Antibody Fv designs against a DUF3606 domain-containing protein

Target sequence: MKDPIVRRVPADLSRIEISEQWQITFWMLTLHTTQDRLVRAVREAGPETESVRSWLDANPPARPPRD

Starting Fv: VH: EVKLVESGGGLVKPGGSLKLSCAASGFTIDDKSMSWVRQTADKRLEWVASIYTDGGKKYSGSVKGRFTISRDIARNILYLQMSSLRSEDTAMYYCARDGDFPEGLDYWGQGTLVTVSA VL: DVVVTQTPLSLPVSLGDQASISCRSSQSLRYSSSDDFLEWYLQKPGQSPKLLIYKASERFSGVPDRFSGSGSGTDFTLKISRVEAEDLGVYYCFQEYRGRRTFGGGTKLEIK

In silico complex, binder last:
């Protein structure tokens, strides 16, 4: 491990912002999903965090994500 | 270089079936979402179906229940199995790749013509 | 449901003119504080469509800077500052909103 990494946290956790890679990474880790599924969930359900979480739960992957 | 080549179009009668293929090169077909988009003679474009990297599938209402999108990852080919064809399914069918977010459909094939006529 | 309407349907121009094409959505396409799910495509005669603009205003790789996209929410515009012969063809906006993927009806850019 090099220097400690300060992780950026979105200012509003009720809505998913995915305009920048650090935001995408944050939400992938927080929701335990892949980038493709995260982006698809926002496109399918809108950017509200609970809507995305509900969509991900209702639409499990046809092929399990890696690790 | 990314390249997509559609094939399998032709003339079919109403109620018939046809399977379209899209051979991909320059990327692995399950690393990107893939779509079929069709264009009717009046130049209107209509999204038909998509298959996502995780294998999930989505269809437009106009084809749901009649068309099946699938892929053969080992051969790097996208498919569209069309059944119960109707005259309104007559179109040029394009295979398209969904680029890295936030980009859209970044590469399209040349299209393959499907004509549904009695 | 979500409808996108393009105007005009046909846009005759002289080479060197500025051209402006409108796309209006029946519902907001905004997915973040700064971004919208709206794309522009050009189909030149005899070719398949090609991506020009994504996120309403971002040029895709290799697209000349005479193309610019603007607008947000429901109203979007594609502008061409100086039309060249290679710009002729049909322009489509494309939207995705809560699982709906819809192309506009197209705008034909043609010589006057």
């Amino acid at each position: 491990m090099k220097d400690p990494i300060v992780r950026r946290v979105p200012a509003d956790l009720s809505r998913i912002e995915i305009s920048e890679q650090w935001q995408i990474t944050f939400w992938m880790l927080t929701l335990h999903t892949t980038q493709d599924r995260l982006v698809r969930a926002v496109r399918e359900a809108g950017p509200e965090t609970e809507s995305v979480r509900s969509w991900l739960d209702a639409n499990p992957p046809a092929r399990p994500p890696r690790d | 270089e990314v390249k997509l080549v559609e094939s399998g179009g032709g003339l079919v009668k109403p109620g018939g079936s046809l399977k379209l293929s899209c051979a991909a090169s320059g990327f692995t077909i399950d690393d990107k979402s893939m779509s079929w988009v069709r264009q009717t003679a009046d130049k209107r474009l209509e999204w038909v179906a998509s298959i996502y990297t995780d294998g999930g599938k989505k269809y437009s209402g106009s084809v749901k229940g009649r068309f099946t999108i699938s892929r053969d990852i080992a051969r790097n080919i996208l498919y569209l199995q069309m059944s119960s064809l109707r005259s309104e399914d007559t179109a040029m069918y394009y295979c398209a790749r969904d680029g890295d977010f936030p980009e859209g459909l970044d590469y399209w094939g040349q299209g393959t013509l499907v004509t549904v006529s009695a | 449901d979500v409808v996108v309407t393009q105007t005009p349907l046909s846009l005759p121009v002289s080479l060197g003119d500025q051209a402006s094409i409108s796309c209006r959505s029946s519902q907001s396409l905004r997915y973040s504080s700064s971004d919208d799910f709206l794309e522009w495509y050009l189909q030149k005669p005899g070719q398949s469509p090609k991506l020009l603009i994504y996120k309403a205003s971002e040029r895709f790789s290799g697209v000349p800077d005479r193309f610019s996209g603007s607008g947000s929410g429901t109203d979007f515009t594609l502008k061409i500052s100086r039309v060249e012969a290679e710009d002729l063809g049909v322009y489509y906006c494309f939207q995705e909103y809560r699982g709906r993927r819809t192309f506009g009806g197209g705008t034909k850019l043609e010589i006057k």

The site combined a helical surface, including D36, R37, V39, R40, V42, R43 and E44, with loops around E17, G46 and A62. It mixed charged side chains with nonpolar ones such as I18 and I24. Binder residues carry H: or L: for the heavy or light chain, numbered sequentially along each, and target residues have no prefix. All structures and binding changes were computed predictions, not measurements.

1. The swaps were S to D at position H:33, D to Y at H:54 and S to Y at L:33. H:S33 had grazed D36, H:D54 had salt-bridged R37 and R40, and L:S33 had hydrogen-bonded to E17. Predicted affinity was lower than for the starting design. No reliable pose emerged. An acid beside D36 or a bulky ring beside E17 may have been unwelcome.

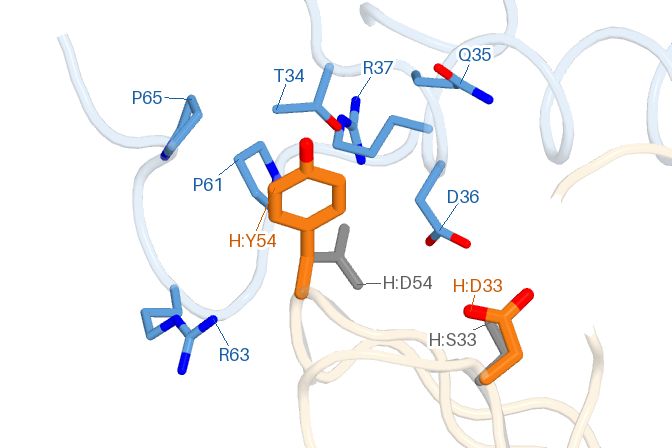
H:D54Y and H:S33D overlaid on the earlier pose near D36 and R37, with old side chains gray, new ones orange and target residues blue. Each close-up shows one of several predicted models, with close polar atoms joined by dashes; the text counts only contacts that most of the models share.

2. This mutant carried Y to N at H:52, D to Y at L:35 and F to D at L:37. H:Y52 had packed against R40, L:D35 had hydrogen-bonded to S19, and L:F37 had covered V42 and R43. Together the swaps sharply lowered predicted affinity. The complex could not be placed with confidence. Small polar groups were probably poor substitutes for rings lying against arginine and valine.

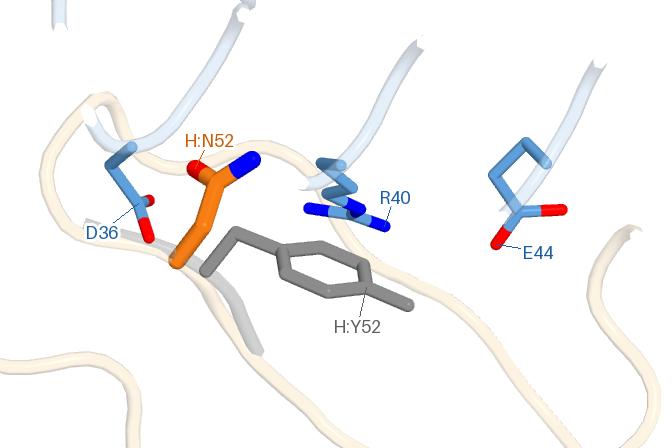
H:Y52N with D36, R40 and E44.

3. The swaps were F to Y at H:101, D to S at L:36 and F to V at L:37. H:F101 had rested on I18, I24 and V39, L:F37 on V42 and R43, and L:D36 had made no lasting contact. The mutant was expected to strengthen the complex, and it became the best design so far. H:Y101 kept the nonpolar packing, reached R43 and hydrogen-bonded to the I18 backbone. That bond plausibly helped, though no swap was tested alone. L:S36 stayed clear, L:V37 only brushed R43, and the L:D35 bond to S19 and L:E96 salt bridge to R43 were lost.

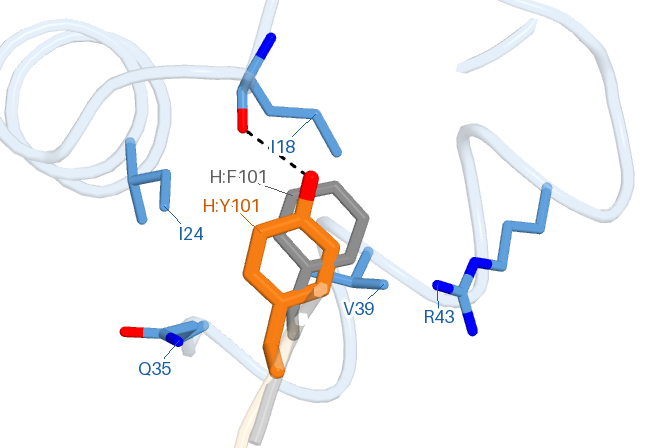
H:F101Y with I18, I24, V39 and R43.

4. Working from mutant 3, the swaps were D to G at H:30, G to R at H:56 and S to N at L:33. H:D30 had no steady partner, H:G56 had grazed R40 and A62, and L:S33 had bonded to E17. The binder was predicted to bind much more loosely. Its pose was uncertain. Arginine near R40 could have added both crowding and repulsion.

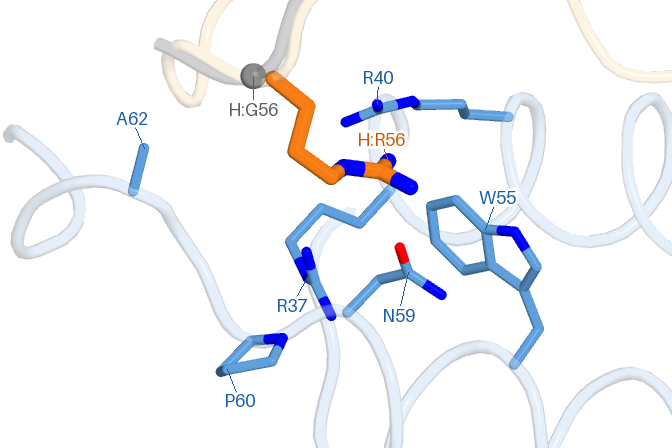
H:G56R overlaid on the earlier pose near R37, R40 and A62.

5. This mutant had D to N at H:30, S to G at L:33 and V to T at L:37. H:D30 had been free of the target, L:S33 had held E17, and L:V37 had brushed R43. Modelled affinity fell below that of the best design so far. L:G33 only grazed E17, and neither H:N30 nor L:T37 made steady contact. The pose shifted, bringing H:Y52 onto R43 and E44 while H:D54 left R37, P61 and A62. Losing the serine's hydrogen bonds may have released an anchor.

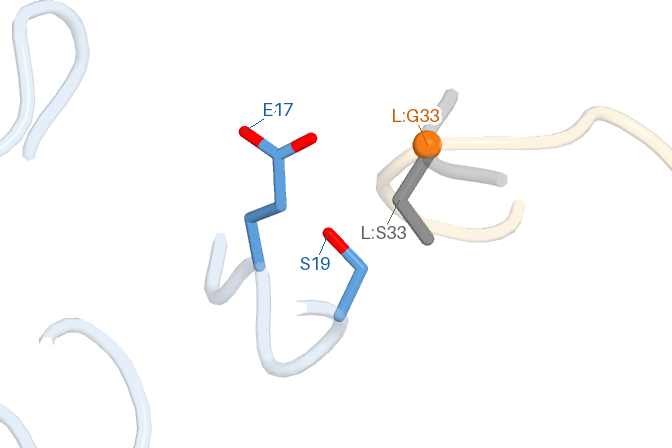
L:S33G with E17 and S19.

6. The swaps were Y to N at H:52, G to F at H:55 and K to Y at H:58. The old residues had respectively packed on R40, grazed A62 and salt-bridged E44. The combination reduced predicted affinity. H:F55 reached P64 and P65, and H:Y58 lay against R40, E44 and W55, but H:N52 hardly met R40. H:D54 also lost its R40 bridge, while L:E96 gained one. The added packing apparently did not repay the loss of the original ring and charge pairs.

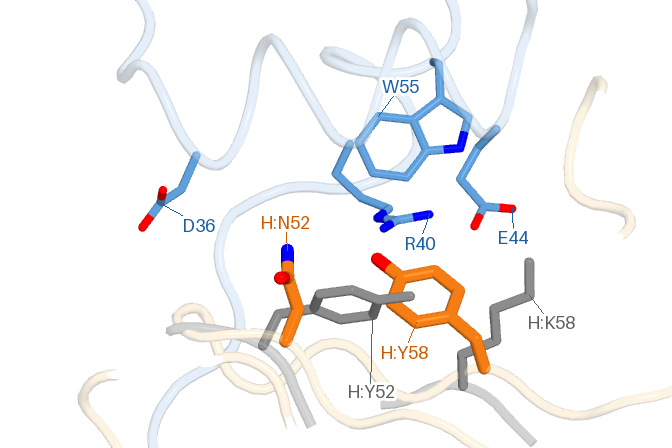
H:K58Y and H:Y52N with R40, E44 and W55.

7. This mutant combined D to L at H:31, D to N at L:35 and R to G at L:98. H:D31 had no steady partner, L:D35 had grazed I18, and L:R98 had packed on G46 and salt-bridged E48. The complex was expected to be far weaker. No dependable pose was found. Glycine could supply neither the arginine's packing nor its charge, a possible cause.

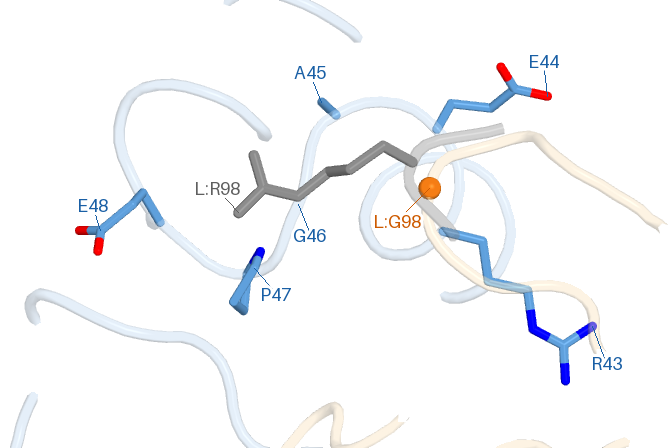
L:R98G with G46, P47 and E48.

8. The swaps were Y to L at H:52, K to Y at H:58 and R to M at L:98, whose old side chains had engaged R40, E44 and E48 respectively. Much looser binding was predicted. The pose was unresolved. Methionine kept a long side chain, but the mutant had shed the positive partners of both glutamates along with the ring on R40, which probably mattered.

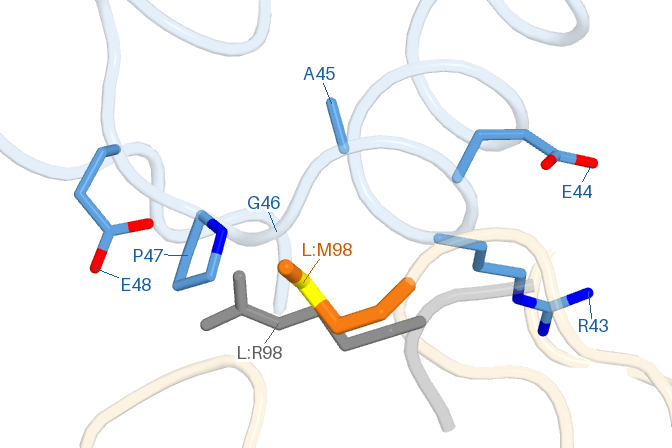
L:R98M with G46, P47 and E48.

9. Here the light chain took S to K at L:33, R to K at L:98 and G to L at L:99. L:S33 had bonded to E17, L:R98 had paired with E48, and L:G99 had made a backbone hydrogen bond with R43. Predicted affinity was far lower. The binder found no convincing placement. Lysine preserved the charge at L:98 without arginine's flat, branched tip, and leucine may have crowded the close backbone approach.

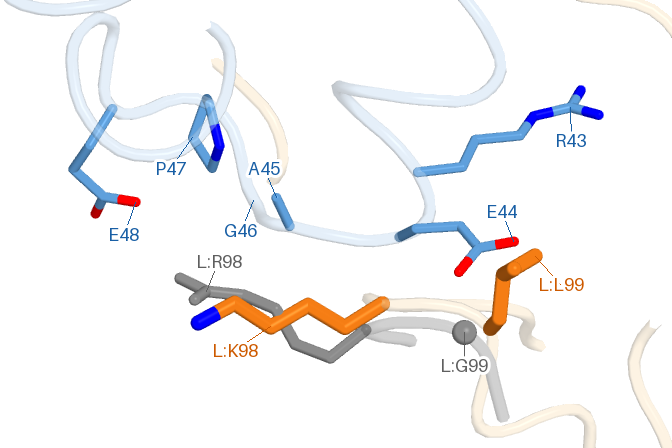
L:R98K and L:G99L with R43, G46 and E48.

10. The swaps were D to Q at H:30, D to E at H:31 and D to Y at H:54. The first two had no steady contacts, whereas H:D54 had bridged R37 and R40, packed on P61 and bonded to the A62 backbone. Predicted affinity stayed near baseline, and mutant 3 was retained. H:Q30 and H:E31 remained unengaged. H:Y54 packed on both arginines and kept the backbone bond, while L:E96 gained a bridge to R40. Aromatic packing seemingly could replace the charge pairs, suggesting that mutant 1 had suffered from its other swaps.

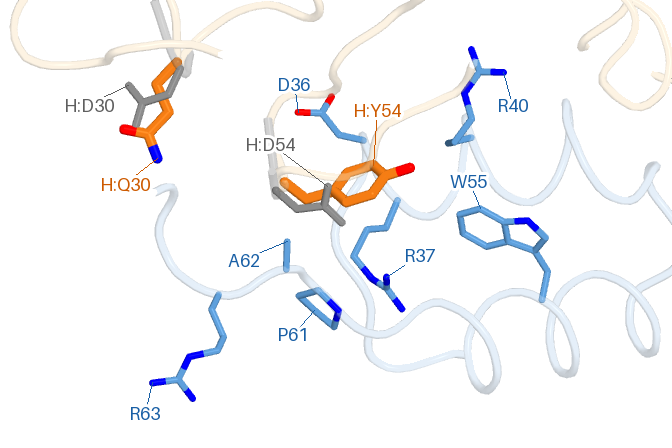
H:D54Y and H:D30Q with R37, R40, A62 and R63.

11. This mutant had D to N at H:30, Y to R at H:52 and K to Y at H:57. H:D30 had been unengaged, H:Y52 had lain against R40, and H:K57 had skimmed it. The swaps were expected to weaken the complex greatly. No trustworthy pose resulted. Replacing the ring with a positive charge facing R40 was a plausible cause.

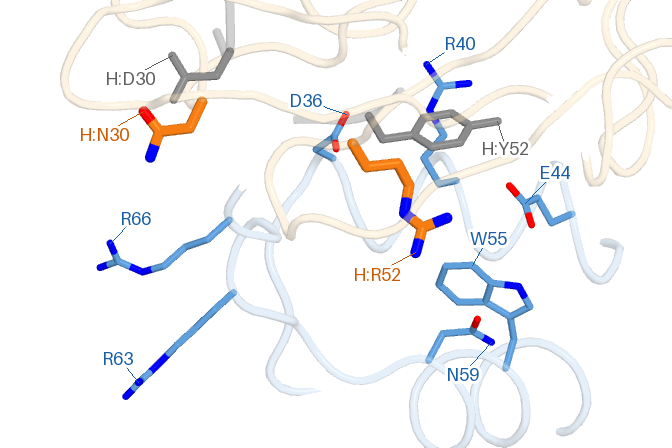
H:Y52R and H:D30N with D36, R40 and R63.

12. The swaps were D to W at H:30, G to V at H:55 and Y to V at L:31. H:D30 had lacked a partner, H:G55 had grazed A62, and L:Y31 had packed on P47. The binder was predicted to hold the target far more loosely. Its placement was unclear. Branched valine may have strained the heavy-chain loop at H:55 while offering too little surface at L:31.

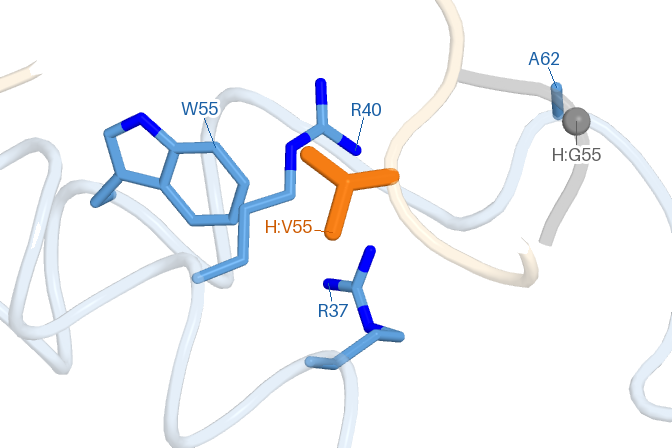
H:G55V overlaid on the earlier pose near R40, W55 and A62.

13. This mutant carried D to S at H:30, D to I at H:54 and S to N at L:34. H:D30 had made no lasting contact, H:D54 had held R37, R40, P61 and A62, and L:S34 had grazed S19. Computed affinity was much lower. H:S30 and L:N34 changed little, but H:I54 touched only R37, and H:Y101 lost I24. Unlike aspartate or tyrosine, isoleucine seemed unable to engage both arginines and preserve the backbone bond.

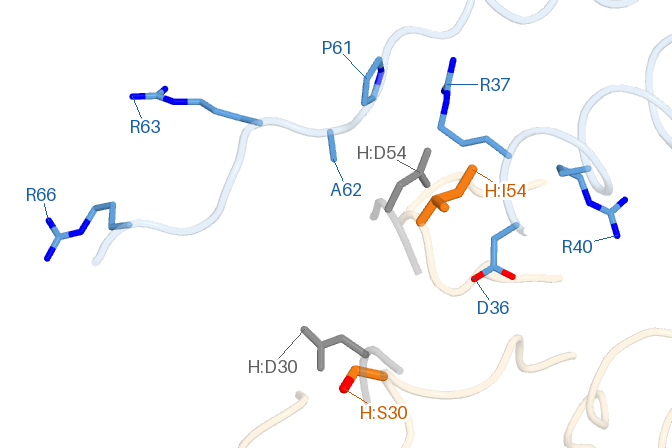
H:D54I and H:D30S with R37, R40, A62 and R63.

14. The swaps were Y to Q at H:52, G to Y at H:56 and K to Y at L:55. H:Y52 had packed on R40, H:G56 had skimmed R40 and A62, and L:K55 had grazed S19. They cut predicted affinity steeply. The pose could not be settled. Glutamine lacked the ring's broad face, and tyrosine may not have fitted the glycine's space.

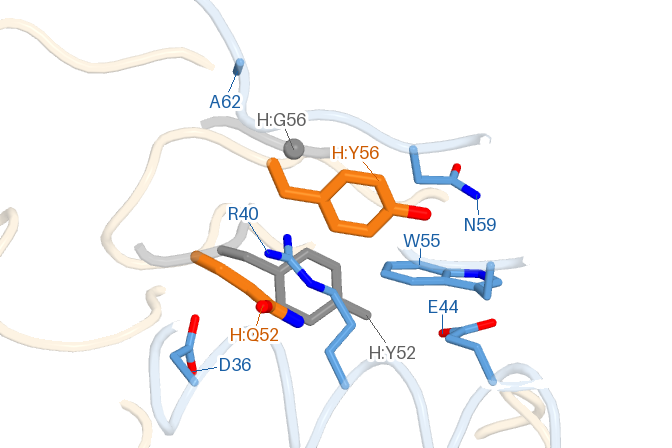
H:G56Y and H:Y52Q with R40, W55 and A62.

15. This mutant combined D to S at H:31, S to N at L:34 and R to S at L:98. H:D31 had been unengaged, L:S34 had brushed S19, and L:R98 had contacted G46 and E48. A much weaker complex was expected. No firm pose emerged. Serine was probably too short to reach E48, and it carried no charge.

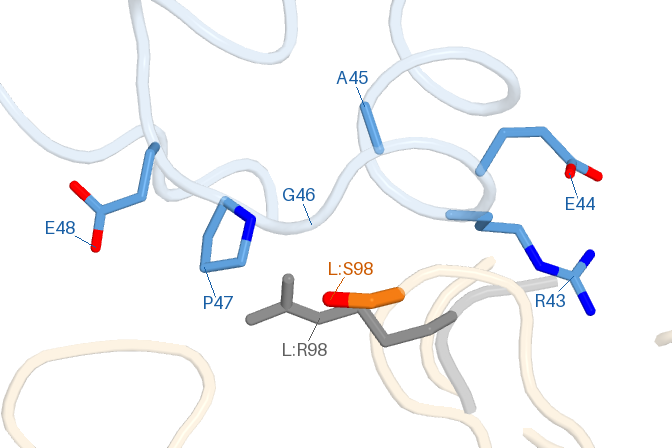
L:R98S with G46, P47 and E48.

16. The swaps were V to F at L:37, E to Y at L:96 and Y to F at L:97. L:V37 had brushed R43, L:E96 had packed on R43 while sitting near the like-charged E44, and L:Y97 had no steady contact. The binder was predicted to bind more tightly and became the best design so far. L:F37 again covered V42 and R43, L:Y96 packed on and hydrogen-bonded to R43 and E44, and L:F97 lay on G46 and P47. L:E39 also bridged R43, and L:D35 regained S19. Relieved repulsion and broader aromatic packing may both have contributed.

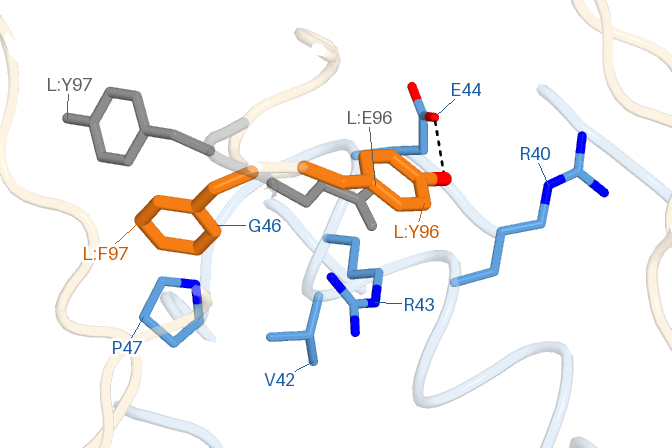
L:E96Y and L:Y97F with R43, E44, G46 and P47.

17. Working from mutant 16, the swaps were Y to G at H:101, D to N at L:35 and F to R at L:37. H:Y101 had bonded to I18 and covered I18, I24 and V39, L:D35 had bonded to S19, and L:F37 had covered V42 and R43. Predicted affinity was far lower. H:G101 made only a backbone bond to R43, L:N35 lost S19, and H:D54 left R37, P61 and A62. Uncovering the nonpolar patch and placing L:R37 beside the positive R43 probably outweighed new contacts elsewhere.

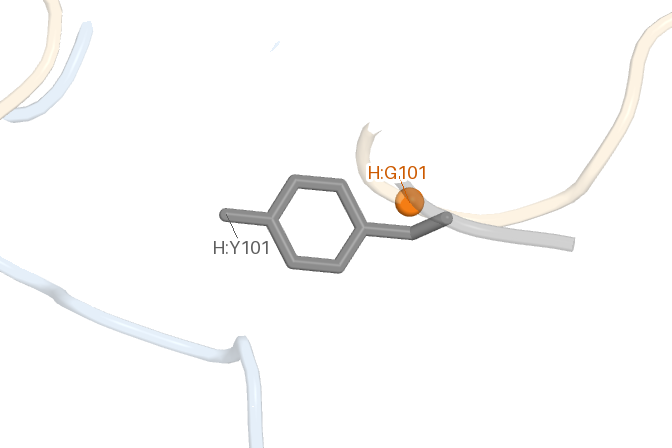
H:Y101G with the old binder overlaid on the new pose and no target residue near enough to draw.

18. This mutant had K to I at H:57, E to T at H:103 and R to Q at L:100. H:K57 had skimmed R40, H:E103 had skimmed R43, and L:R100 had no steady partner. The swaps raised predicted affinity and were kept. H:T103 still grazed R43, while H:I57 and L:Q100 made no lasting contact, so these contacts did not explain the gain.

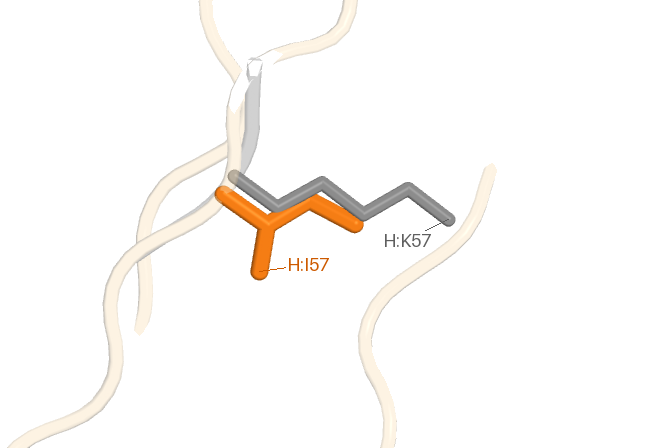
H:K57I, with no target residue near enough to draw.

Mutant 18 was the best design overall, with a confidently modelled interface and predicted binding far above the start. It carried H:K57I, H:F101Y, H:E103T, L:D36S, L:E96Y, L:Y97F and L:R100Q, with L:37 restored to phenylalanine. In its model, H:D30 also salt-bridged R63.

Final Fv: VH: EVKLVESGGGLVKPGGSLKLSCAASGFTIDDKSMSWVRQTADKRLEWVASIYTDGGIKYSGSVKGRFTISRDIARNILYLQMSSLRSEDTAMYYCARDGDYPTGLDYWGQGTLVTVSA VL: DVVVTQTPLSLPVSLGDQASISCRSSQSLRYSSSDSFLEWYLQKPGQSPKLLIYKASERFSGVPDRFSGSGSGTDFTLKISRVEAEDLGVYYCFQYFRGQRTFGGGTKLEIK

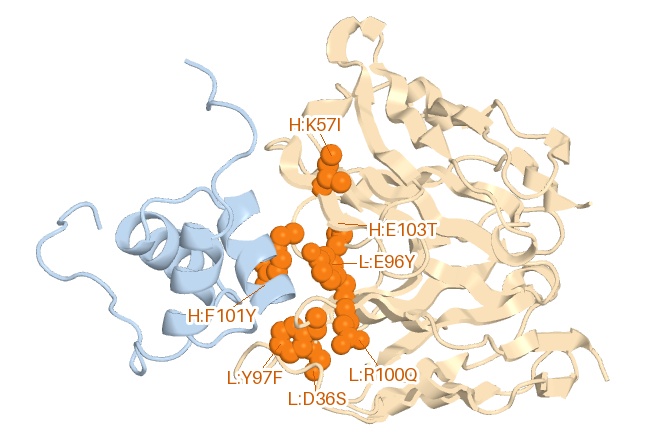
The final complex, with the target pale blue, the binder pale orange and side chains differing from the start as orange spheres.

The predictions favored aromatic cover with charged or polar partners around it, although swaps always came in groups and individual roles remained inferences. The preferred rings were H:Y101 on the I18, I24 and V39 patch, H:Y52 on R40, L:Y96 on R43 and E44, and L:F97 on G46 and P47. L:F37 suited V42 and R43, though valine was tolerated. R37 and R40 accepted aspartate or tyrosine at H:54. The acidic residues were best met by H:K58 at E44, L:R98 at E48 and the small hydrogen-bonding L:S33 at E17, while L:D35 suited S19.

The predictions argued against new positive charges facing R40 or R43, isoleucine at H:54, stripping the ring from H:101, and enlarging the glycines at H:55, H:56 and L:99. Every mutant that replaced H:Y52, L:S33 or L:R98 was predicted to bind less well.